Sequence variants of a nanobody directed at a DUF433 domain-containing protein

The target is a DUF433 domain-containing protein from the Bacteroidota/Chlorobiota group.

Target sequence: MPNVNFTGFNRIVADPEYCDGQPRIEGTRITVGAILSYLAGGMNVEQIVQAYPKLSSGDVYEAIAFAAAHFRDRYLPLKLTPAAA

Starting nanobody (VHH), numbered sequentially along the chain: EVQLVESGGRLVRTGGSLRLSCAASGDISSILFMGWFRQAPGKEREVVAEIESVIGETWHADFVKGRFTISRDNAKNTVYLQMNSLKPEDTAVYYCAADENGGLYDNYDHWGQGTQVTVSS

All structures and binding outcomes here are computed predictions, with no experimental measurements behind them.

With Glu50Val/Glu52Met/Gly102Val included, the binder is predicted to underperform the starting design. The swaps remove the acidic side chains at CDR2 positions 50 and 52 and add a branched one in CDR3. Neither sequence can be placed reliably on the target, so contacts cannot explain the decline. The starting design remains the parent sequence, on which the next candidate is built.

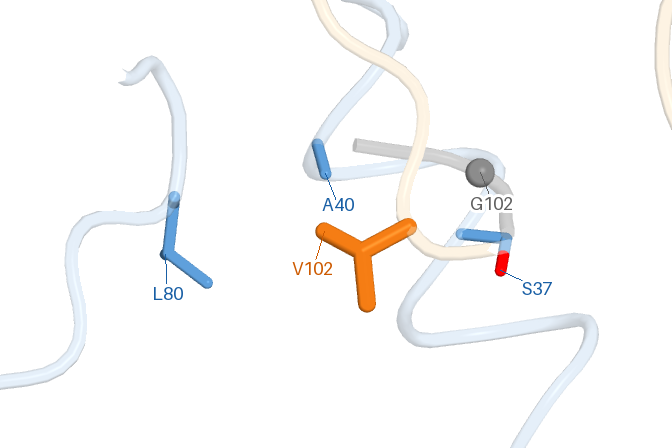
Gly102Val near target Ser37, Ala40 and Leu80, with the old binder laid onto the new pose, the old residue in gray, the new one in orange and the target in blue. The close-ups each come from a single predicted structure, whose polar contacts are dashed; the text follows the consensus of the predictions, so the two can differ.

Assessed with Phe33Glu, the binder falls below the parent sequence in predicted binding. A negative charge replaces an aromatic ring in CDR1, but the binding mode is uncertain both before and after, leaving the cause open. The binder keeps Phe33.

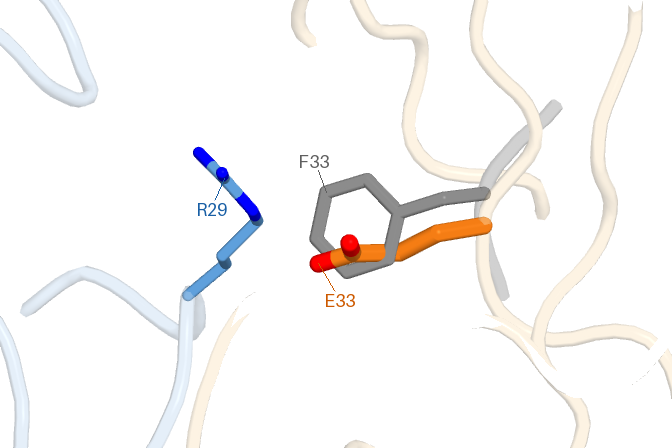
The Phe33Glu swap beside target Arg29.

The Leu32Tyr/Glu50Trp/Ile55Gln variant is expected to bind less strongly than the parent sequence. It places larger aromatic groups in CDR1 and CDR2 and makes binder position 55 polar. Again there is no dependable model of the complex to interpret, and the swaps are dropped.

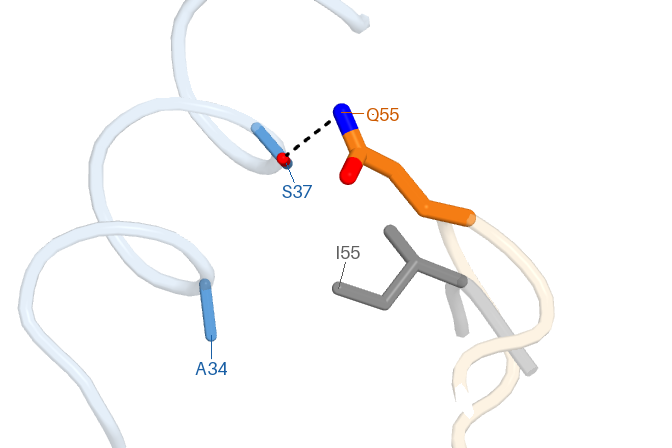
Ile55Gln with target Ala34 and Ser37.

Introduced into the binder, Val54Arg/Glu100Leu gives a predicted affinity that is greatly improved. A defined binding mode now emerges. Arg54 in CDR2 lies against target Tyr38 and Met43 and hydrogen-bonds to target Tyr52, while Leu100 in CDR3 only grazes target Pro53. Arginine plausibly suits this patch because it combines a long stem for packing with a polar tip. Removing the charge at binder position 100 may also help, and the effects cannot be separated. Both swaps enter the parent sequence.

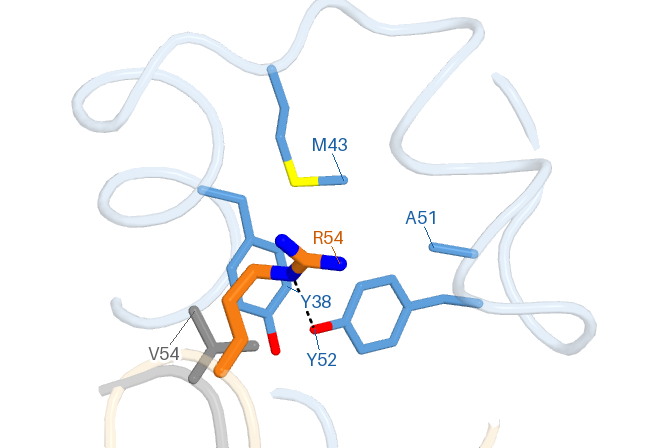
Val54Arg among target Tyr38, Met43, Ala51 and Tyr52.

With Trp59Asn included, the binder is predicted to outbind the parent sequence. In CDR2, Trp59 rests against target Cys19 and Asp20 and hydrogen-bonds to the latter, whereas Asn59 makes only marginal contact with them. Reduced contact does not by itself explain a gain, although a small polar side chain may be easier to accommodate beside this acidic loop. Asn59 is carried forward.

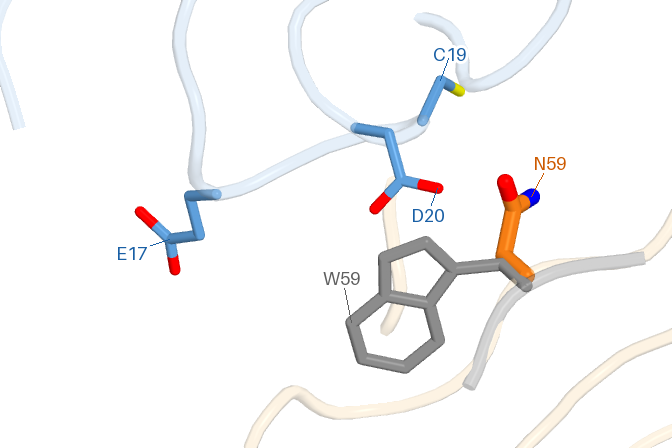
Trp59Asn next to target Glu17, Cys19 and Asp20.

Assessed with Leu32Tyr/Glu50Trp/Ile55Val, the binder is computed to fall far short of the parent sequence. In the parent, binder Leu32 contacts target Tyr52, binder Glu50 forms a salt bridge with target Arg29, and binder Ile55 sits on the target helix at Ala34, Ser37 and Tyr38. The candidate has no reliable placement. Exchanging a charge partner for a bulky neutral ring is one likely cause, though the other swaps may contribute. None is kept.

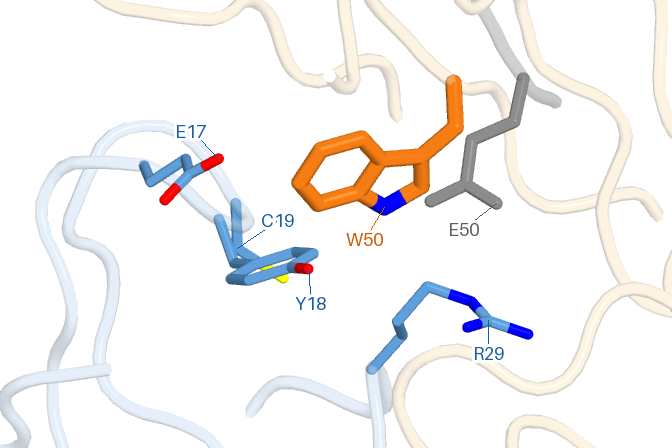
Glu50Trp with target Glu17, Tyr18, Cys19 and Arg29.

The Glu57Ile/Asp99Lys/Tyr105Met variant is predicted to bind far less strongly. Before the swaps, Glu57 in CDR2 hydrogen-bonds to target Thr31. In CDR3, Asp99 forms a salt bridge with target Arg29, and Tyr105 lies against target Tyr18 and Arg29. Afterward, the complex is poorly defined. A lysine could repel that arginine, and an isoleucine side chain cannot hydrogen-bond, but their shares of the loss are unknown. The parent sequence stands.

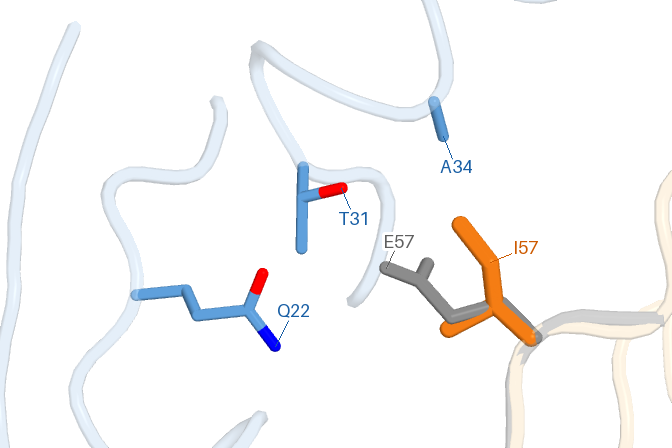
Glu57Ile, with the variant laid onto the parent's pose, near target Gln22, Thr31 and Ala34.

Introduced alone, Leu104Glu gives a modelled affinity that is severely compromised. Leu104 in CDR3 nestles against target Tyr18, Gly27 and Thr28. Glutamate keeps the backbone hydrogen bond to target Arg29 and adds a salt bridge to target Arg24 and a hydrogen bond to the target Gly27 backbone, yet it packs only against that glycine. The new polar contacts apparently fail to repay the lost nonpolar packing and the cost of taking a charge out of water. The binder retains Leu104.

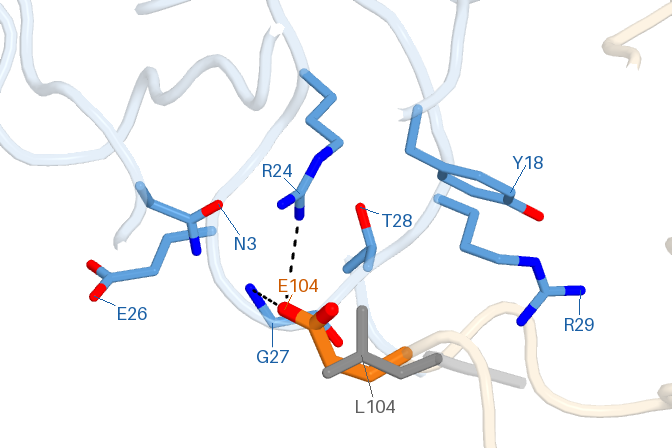
Leu104Glu among target Tyr18, Arg24, Gly27, Thr28 and Arg29.

With Arg54Ile/Leu100Met included, the binder is expected to underperform the parent sequence by a wide margin. Binder Ile54 still meets target Tyr38 and Met43 and also packs against target Tyr52, while binder Met100 brushes target Pro53 much as leucine does. Elsewhere, binder Phe33 loses contact with target Ile30. These modest changes do not clearly explain so large a decline, but they suggest that packing at binder position 54 is not enough. Both swaps are discarded.

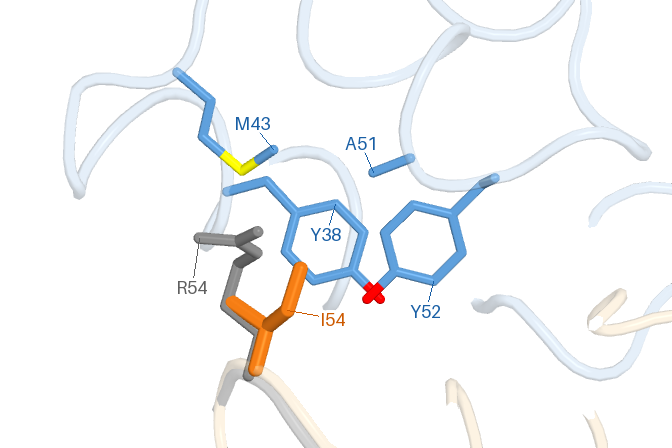
Arg54Ile with target Tyr38, Met43, Ala51 and Tyr52.

Assessed with Gly103Trp, the binder ranks far below the parent sequence in predicted binding. The backbone of Gly103 in CDR3 hydrogen-bonds to target Arg29, including a direct main-chain pairing, and with tryptophan no trustworthy binding mode remains. Such a close approach probably depends on the small size or conformational freedom of glycine, which stays in place.

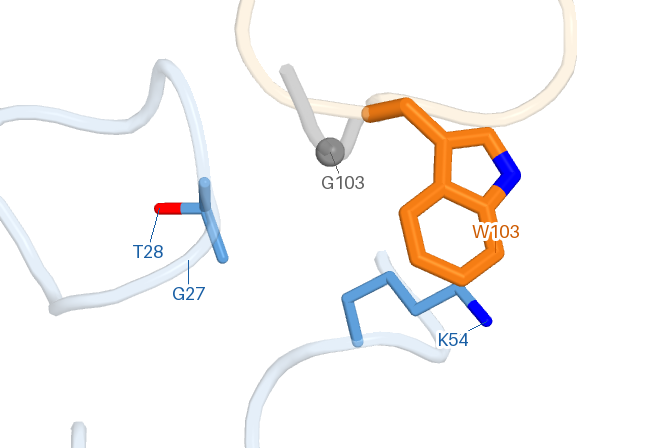
Gly103Trp near target Gly27, Thr28 and Lys54.

The Leu32Met/Ile55Asn/Gly103Ser variant is computed to bind much less strongly. The swaps affect the binder's packing on target Tyr52, its nonpolar contact with the target helix and its backbone pairing with target Arg29, respectively. The candidate cannot be positioned with confidence and is set aside. Even serine may fit poorly at binder position 103, although a polar residue at 55 could also be responsible.

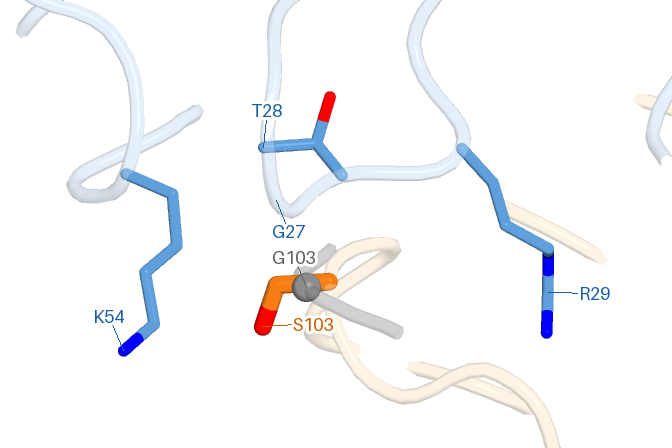
Gly103Ser with target Gly27, Thr28, Arg29 and Lys54.

Introduced into CDR3, Asn101Tyr/Tyr105Trp gives a predicted affinity that is sharply reduced. Binder residue 101 stays at the fringe of target Pro53 and Lys54, and binder Trp105 meets target Tyr18 and Arg29 as the tyrosine does. The unchanged partners offer no explanation for the loss. The added aromatic bulk reaches no new target residue, and neither swap is adopted.

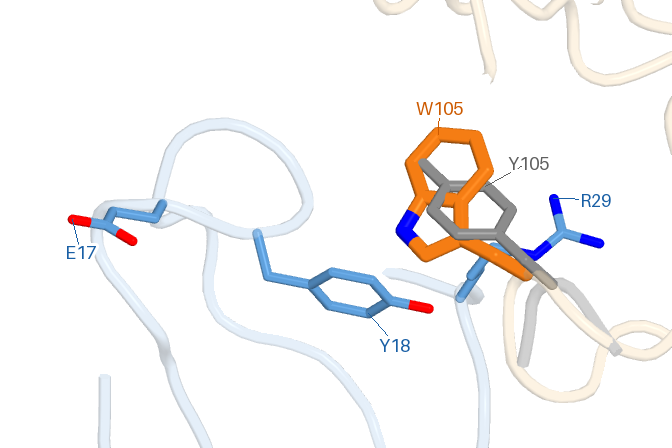
Tyr105Trp beside target Glu17, Tyr18 and Arg29.

With Glu52Tyr/Glu57Lys included, the binder is predicted to trail far behind the parent sequence. In the parent's CDR2, Glu52 packs against target Tyr38 and hydrogen-bonds to target Tyr38 and Tyr52, while binder Glu57 hydrogen-bonds to target Thr31. Carboxylates are good acceptors for hydroxyl groups, so their removal may explain why the candidate lacks a well-defined complex. Both glutamates are retained.

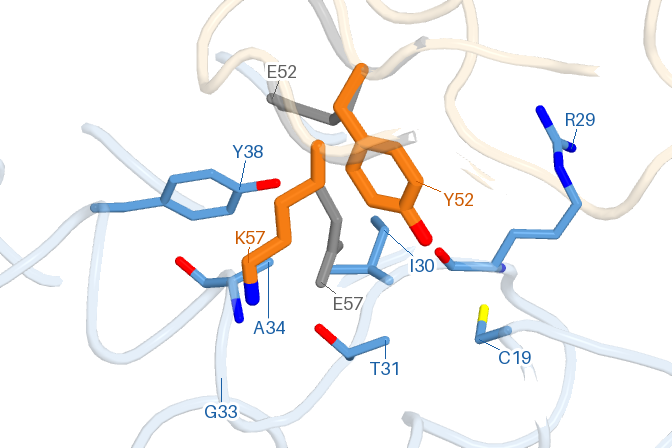
Glu52Tyr/Glu57Lys, with the variant laid onto the parent's pose, near target Arg29, Ile30, Thr31, Ala34 and Tyr38.

Assessed with Glu52Asp, the binder greatly underperforms the parent sequence in the predictions. Aspartate keeps the hydrogen bond to target Tyr38 but loses the packing against that ring and the hydrogen bond to target Tyr52. Because the charge is unchanged and the side chain is just one methylene shorter, reach appears to be critical here. The binder keeps Glu52.

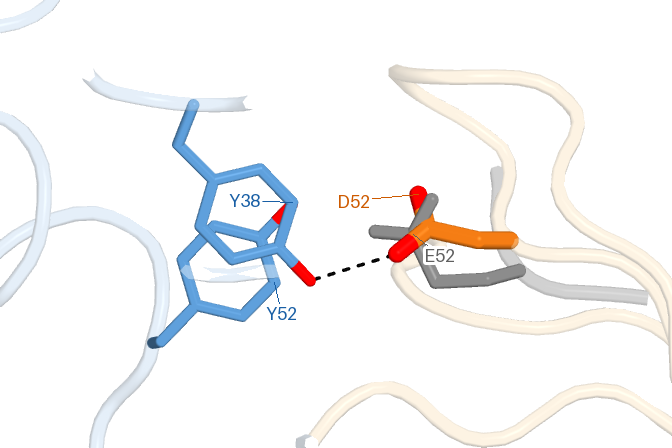
Glu52Asp with target Tyr38 and Tyr52.

The Leu100Tyr/Asn101Arg/Asn107Asp variant is predicted to bind more strongly. Both CDR3 asparagines only skim target Lys54, whereas binder Arg101 packs against it and binder Asp107 forms a salt bridge with it. Binder Tyr100, like the leucine, hardly reaches target Pro53. Elsewhere, binder Asn59 settles against target Cys19, and binder Leu104 loses its backbone hydrogen bond to target Arg29. Closer engagement of the lysine, with a complementary charge, is a reasonable explanation, though no swap is tested alone. All three join the parent sequence.

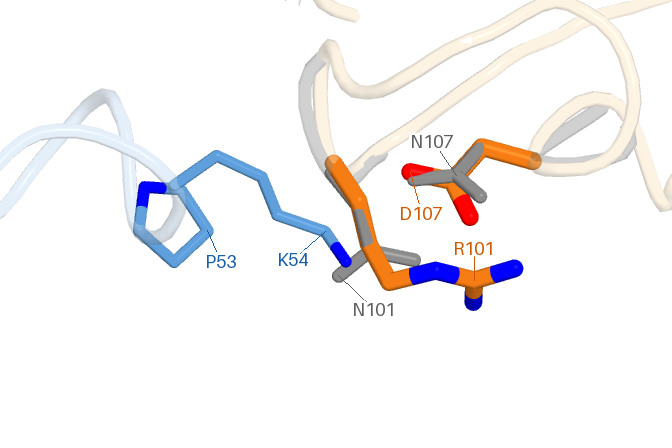
Asn101Arg/Asn107Asp beside target Pro53 and Lys54.

Introduced into this parent, Ile55Glu/Gly102Asp/Gly103Leu gives a computed affinity that is heavily compromised. Binder Gly102 and Gly103 both pair with the main chain of target Arg29, and binder Ile55 covers target Ala34, Ser37 and Tyr38. After the swaps, no convincing arrangement is found. New side chains may distort the glycine segment of CDR3, and a charge may be poorly tolerated against the helix. The candidate is rejected.

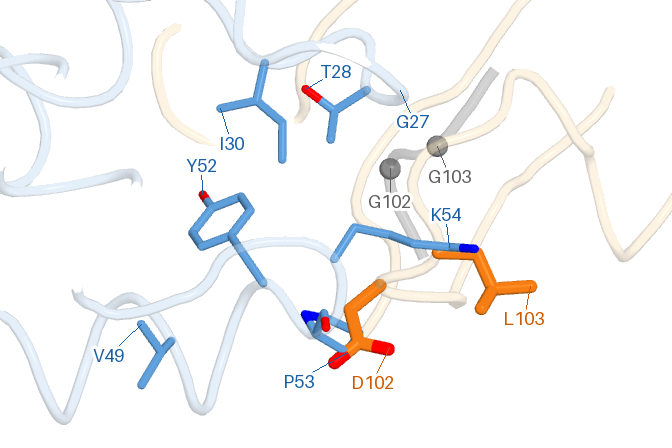
Gly102Asp/Gly103Leu, with the variant laid onto the parent's pose, near target Gly27, Thr28, Ile30, Tyr52, Pro53 and Lys54.

With Ile55Tyr/Tyr105Val/Asp107Val included, the binder is expected to be far weaker than the parent sequence, and its position on the target becomes uncertain. Judging from the parent's contacts, binder Tyr55 may crowd the target helix, binder Val105 may be too short to cover target Tyr18 and Arg29, and binder Val107 cannot form the salt bridge to target Lys54. None of the swaps is carried forward.

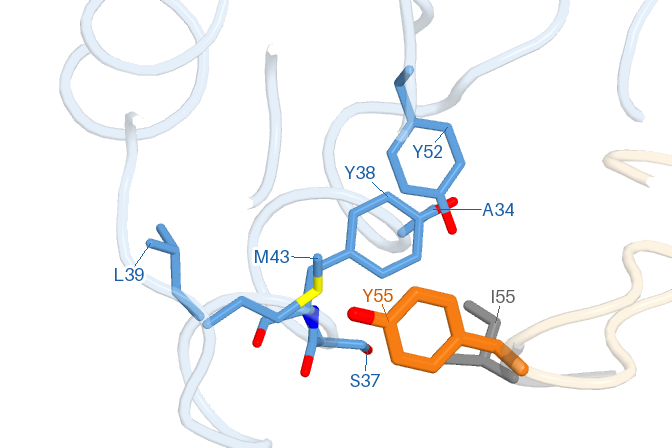
Ile55Tyr, with the variant laid onto the parent's pose, near target Ala34, Ser37, Tyr38 and Met43.

Assessed with Gly103Arg/Leu104Pro, the binder shows a large predicted loss against the parent sequence. The original residues supply backbone hydrogen bonds to target Arg29 and packing against target Tyr18, Gly27 and Thr28, while the candidate has no dependable binding mode. Arginine brings bulk and positive charge near a target arginine, and proline restricts the backbone, so either could disrupt this part of CDR3. The parent is unchanged.

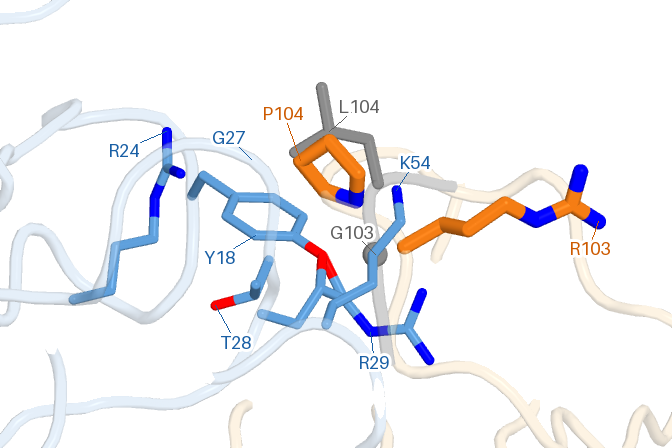
Gly103Arg/Leu104Pro among target Tyr18, Arg24, Gly27, Thr28, Arg29 and Lys54.

The Leu32Met/Glu50Asp/Glu57Ser variant is predicted to bind far less strongly. Binder Asp50 keeps the salt bridge to target Arg29 but no longer packs against it, and binder Ser57 loses the hydrogen bond to target Thr31. Binder Met32 reaches target Ile30 as well as Tyr52, and binder Tyr108 gains a hydrogen bond to target Arg29. However, binder Phe33 and Arg54 lose their packing on target Ile30 and Met43, respectively. Shortening the glutamates may cost more than the new contacts return, though the methionine could share responsibility. The swaps are not kept.

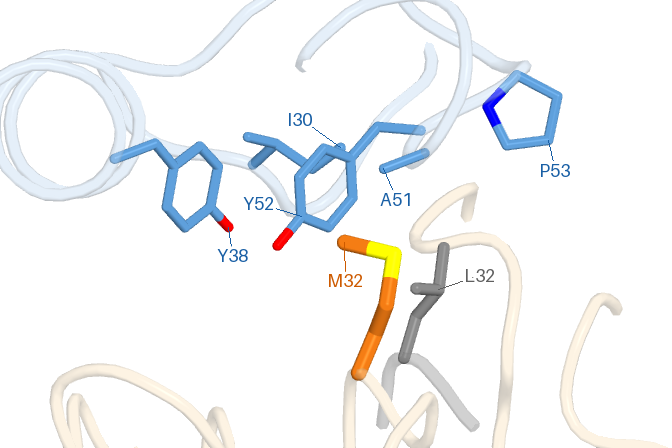
Leu32Met with target Ile30, Tyr38, Ala51, Tyr52 and Pro53.

The best design overall carries Val54Arg/Trp59Asn/Glu100Tyr/Asn101Arg/Asn107Asp relative to the start. It is predicted to bind far better than the starting nanobody, and its interface is modelled with confidence.

Final sequence: EVQLVESGGRLVRTGGSLRLSCAASGDISSILFMGWFRQAPGKEREVVAEIESRIGETNHADFVKGRFTISRDNAKNTVYLQMNSLKPEDTAVYYCAADYRGGLYDDYDHWGQGTQVTVSS

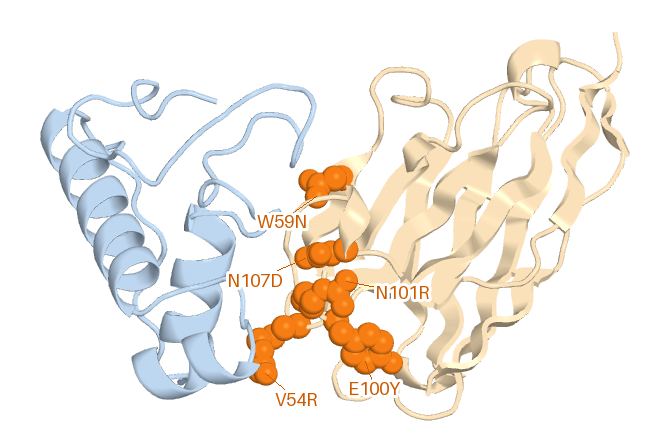
The whole final complex, with the target in pale blue, the binder in pale orange and the side chains that differ from the start as orange spheres.

The predictions favor a binder that surrounds target Arg29. Binder Glu50 and Asp99 supply the complementary charge, binder Phe33, Tyr105 and Tyr108 supply aromatic packing, and binder Gly102 and Gly103 pair with its main chain. Next to these glycines, binder position 104 favors nonpolar leucine over glutamate against target Tyr18, Gly27 and Thr28.

Around the target helix, the favored binder has a full-length glutamate at 52 to reach target Tyr38 and Tyr52, an arginine at 54 across target Tyr38 and Met43, and an isoleucine at 55 on the helix face. Binder Leu32 packs against target Tyr52, and binder Glu57 hydrogen-bonds to target Thr31. At the acidic target loop, asparagine is preferred to tryptophan at binder position 59, and the binder's framework Lys65 pairs with target Asp20. Target Lys54 is met by binder Arg101 and Asp107, whose benefit is seen only together with binder Tyr100.

Single swaps argue most directly against bulk at binder position 103, a negative charge at 104 or 33, and a shorter acid at 52. Combined swaps suggest, less specifically, leaving binder Leu32, Glu50, Ile55, Glu57, Asp99, Gly102 and Tyr105 intact. Across the series, the predictions favor side chains that match their site in length and shape as well as charge, and an added salt bridge need not make up for lost packing.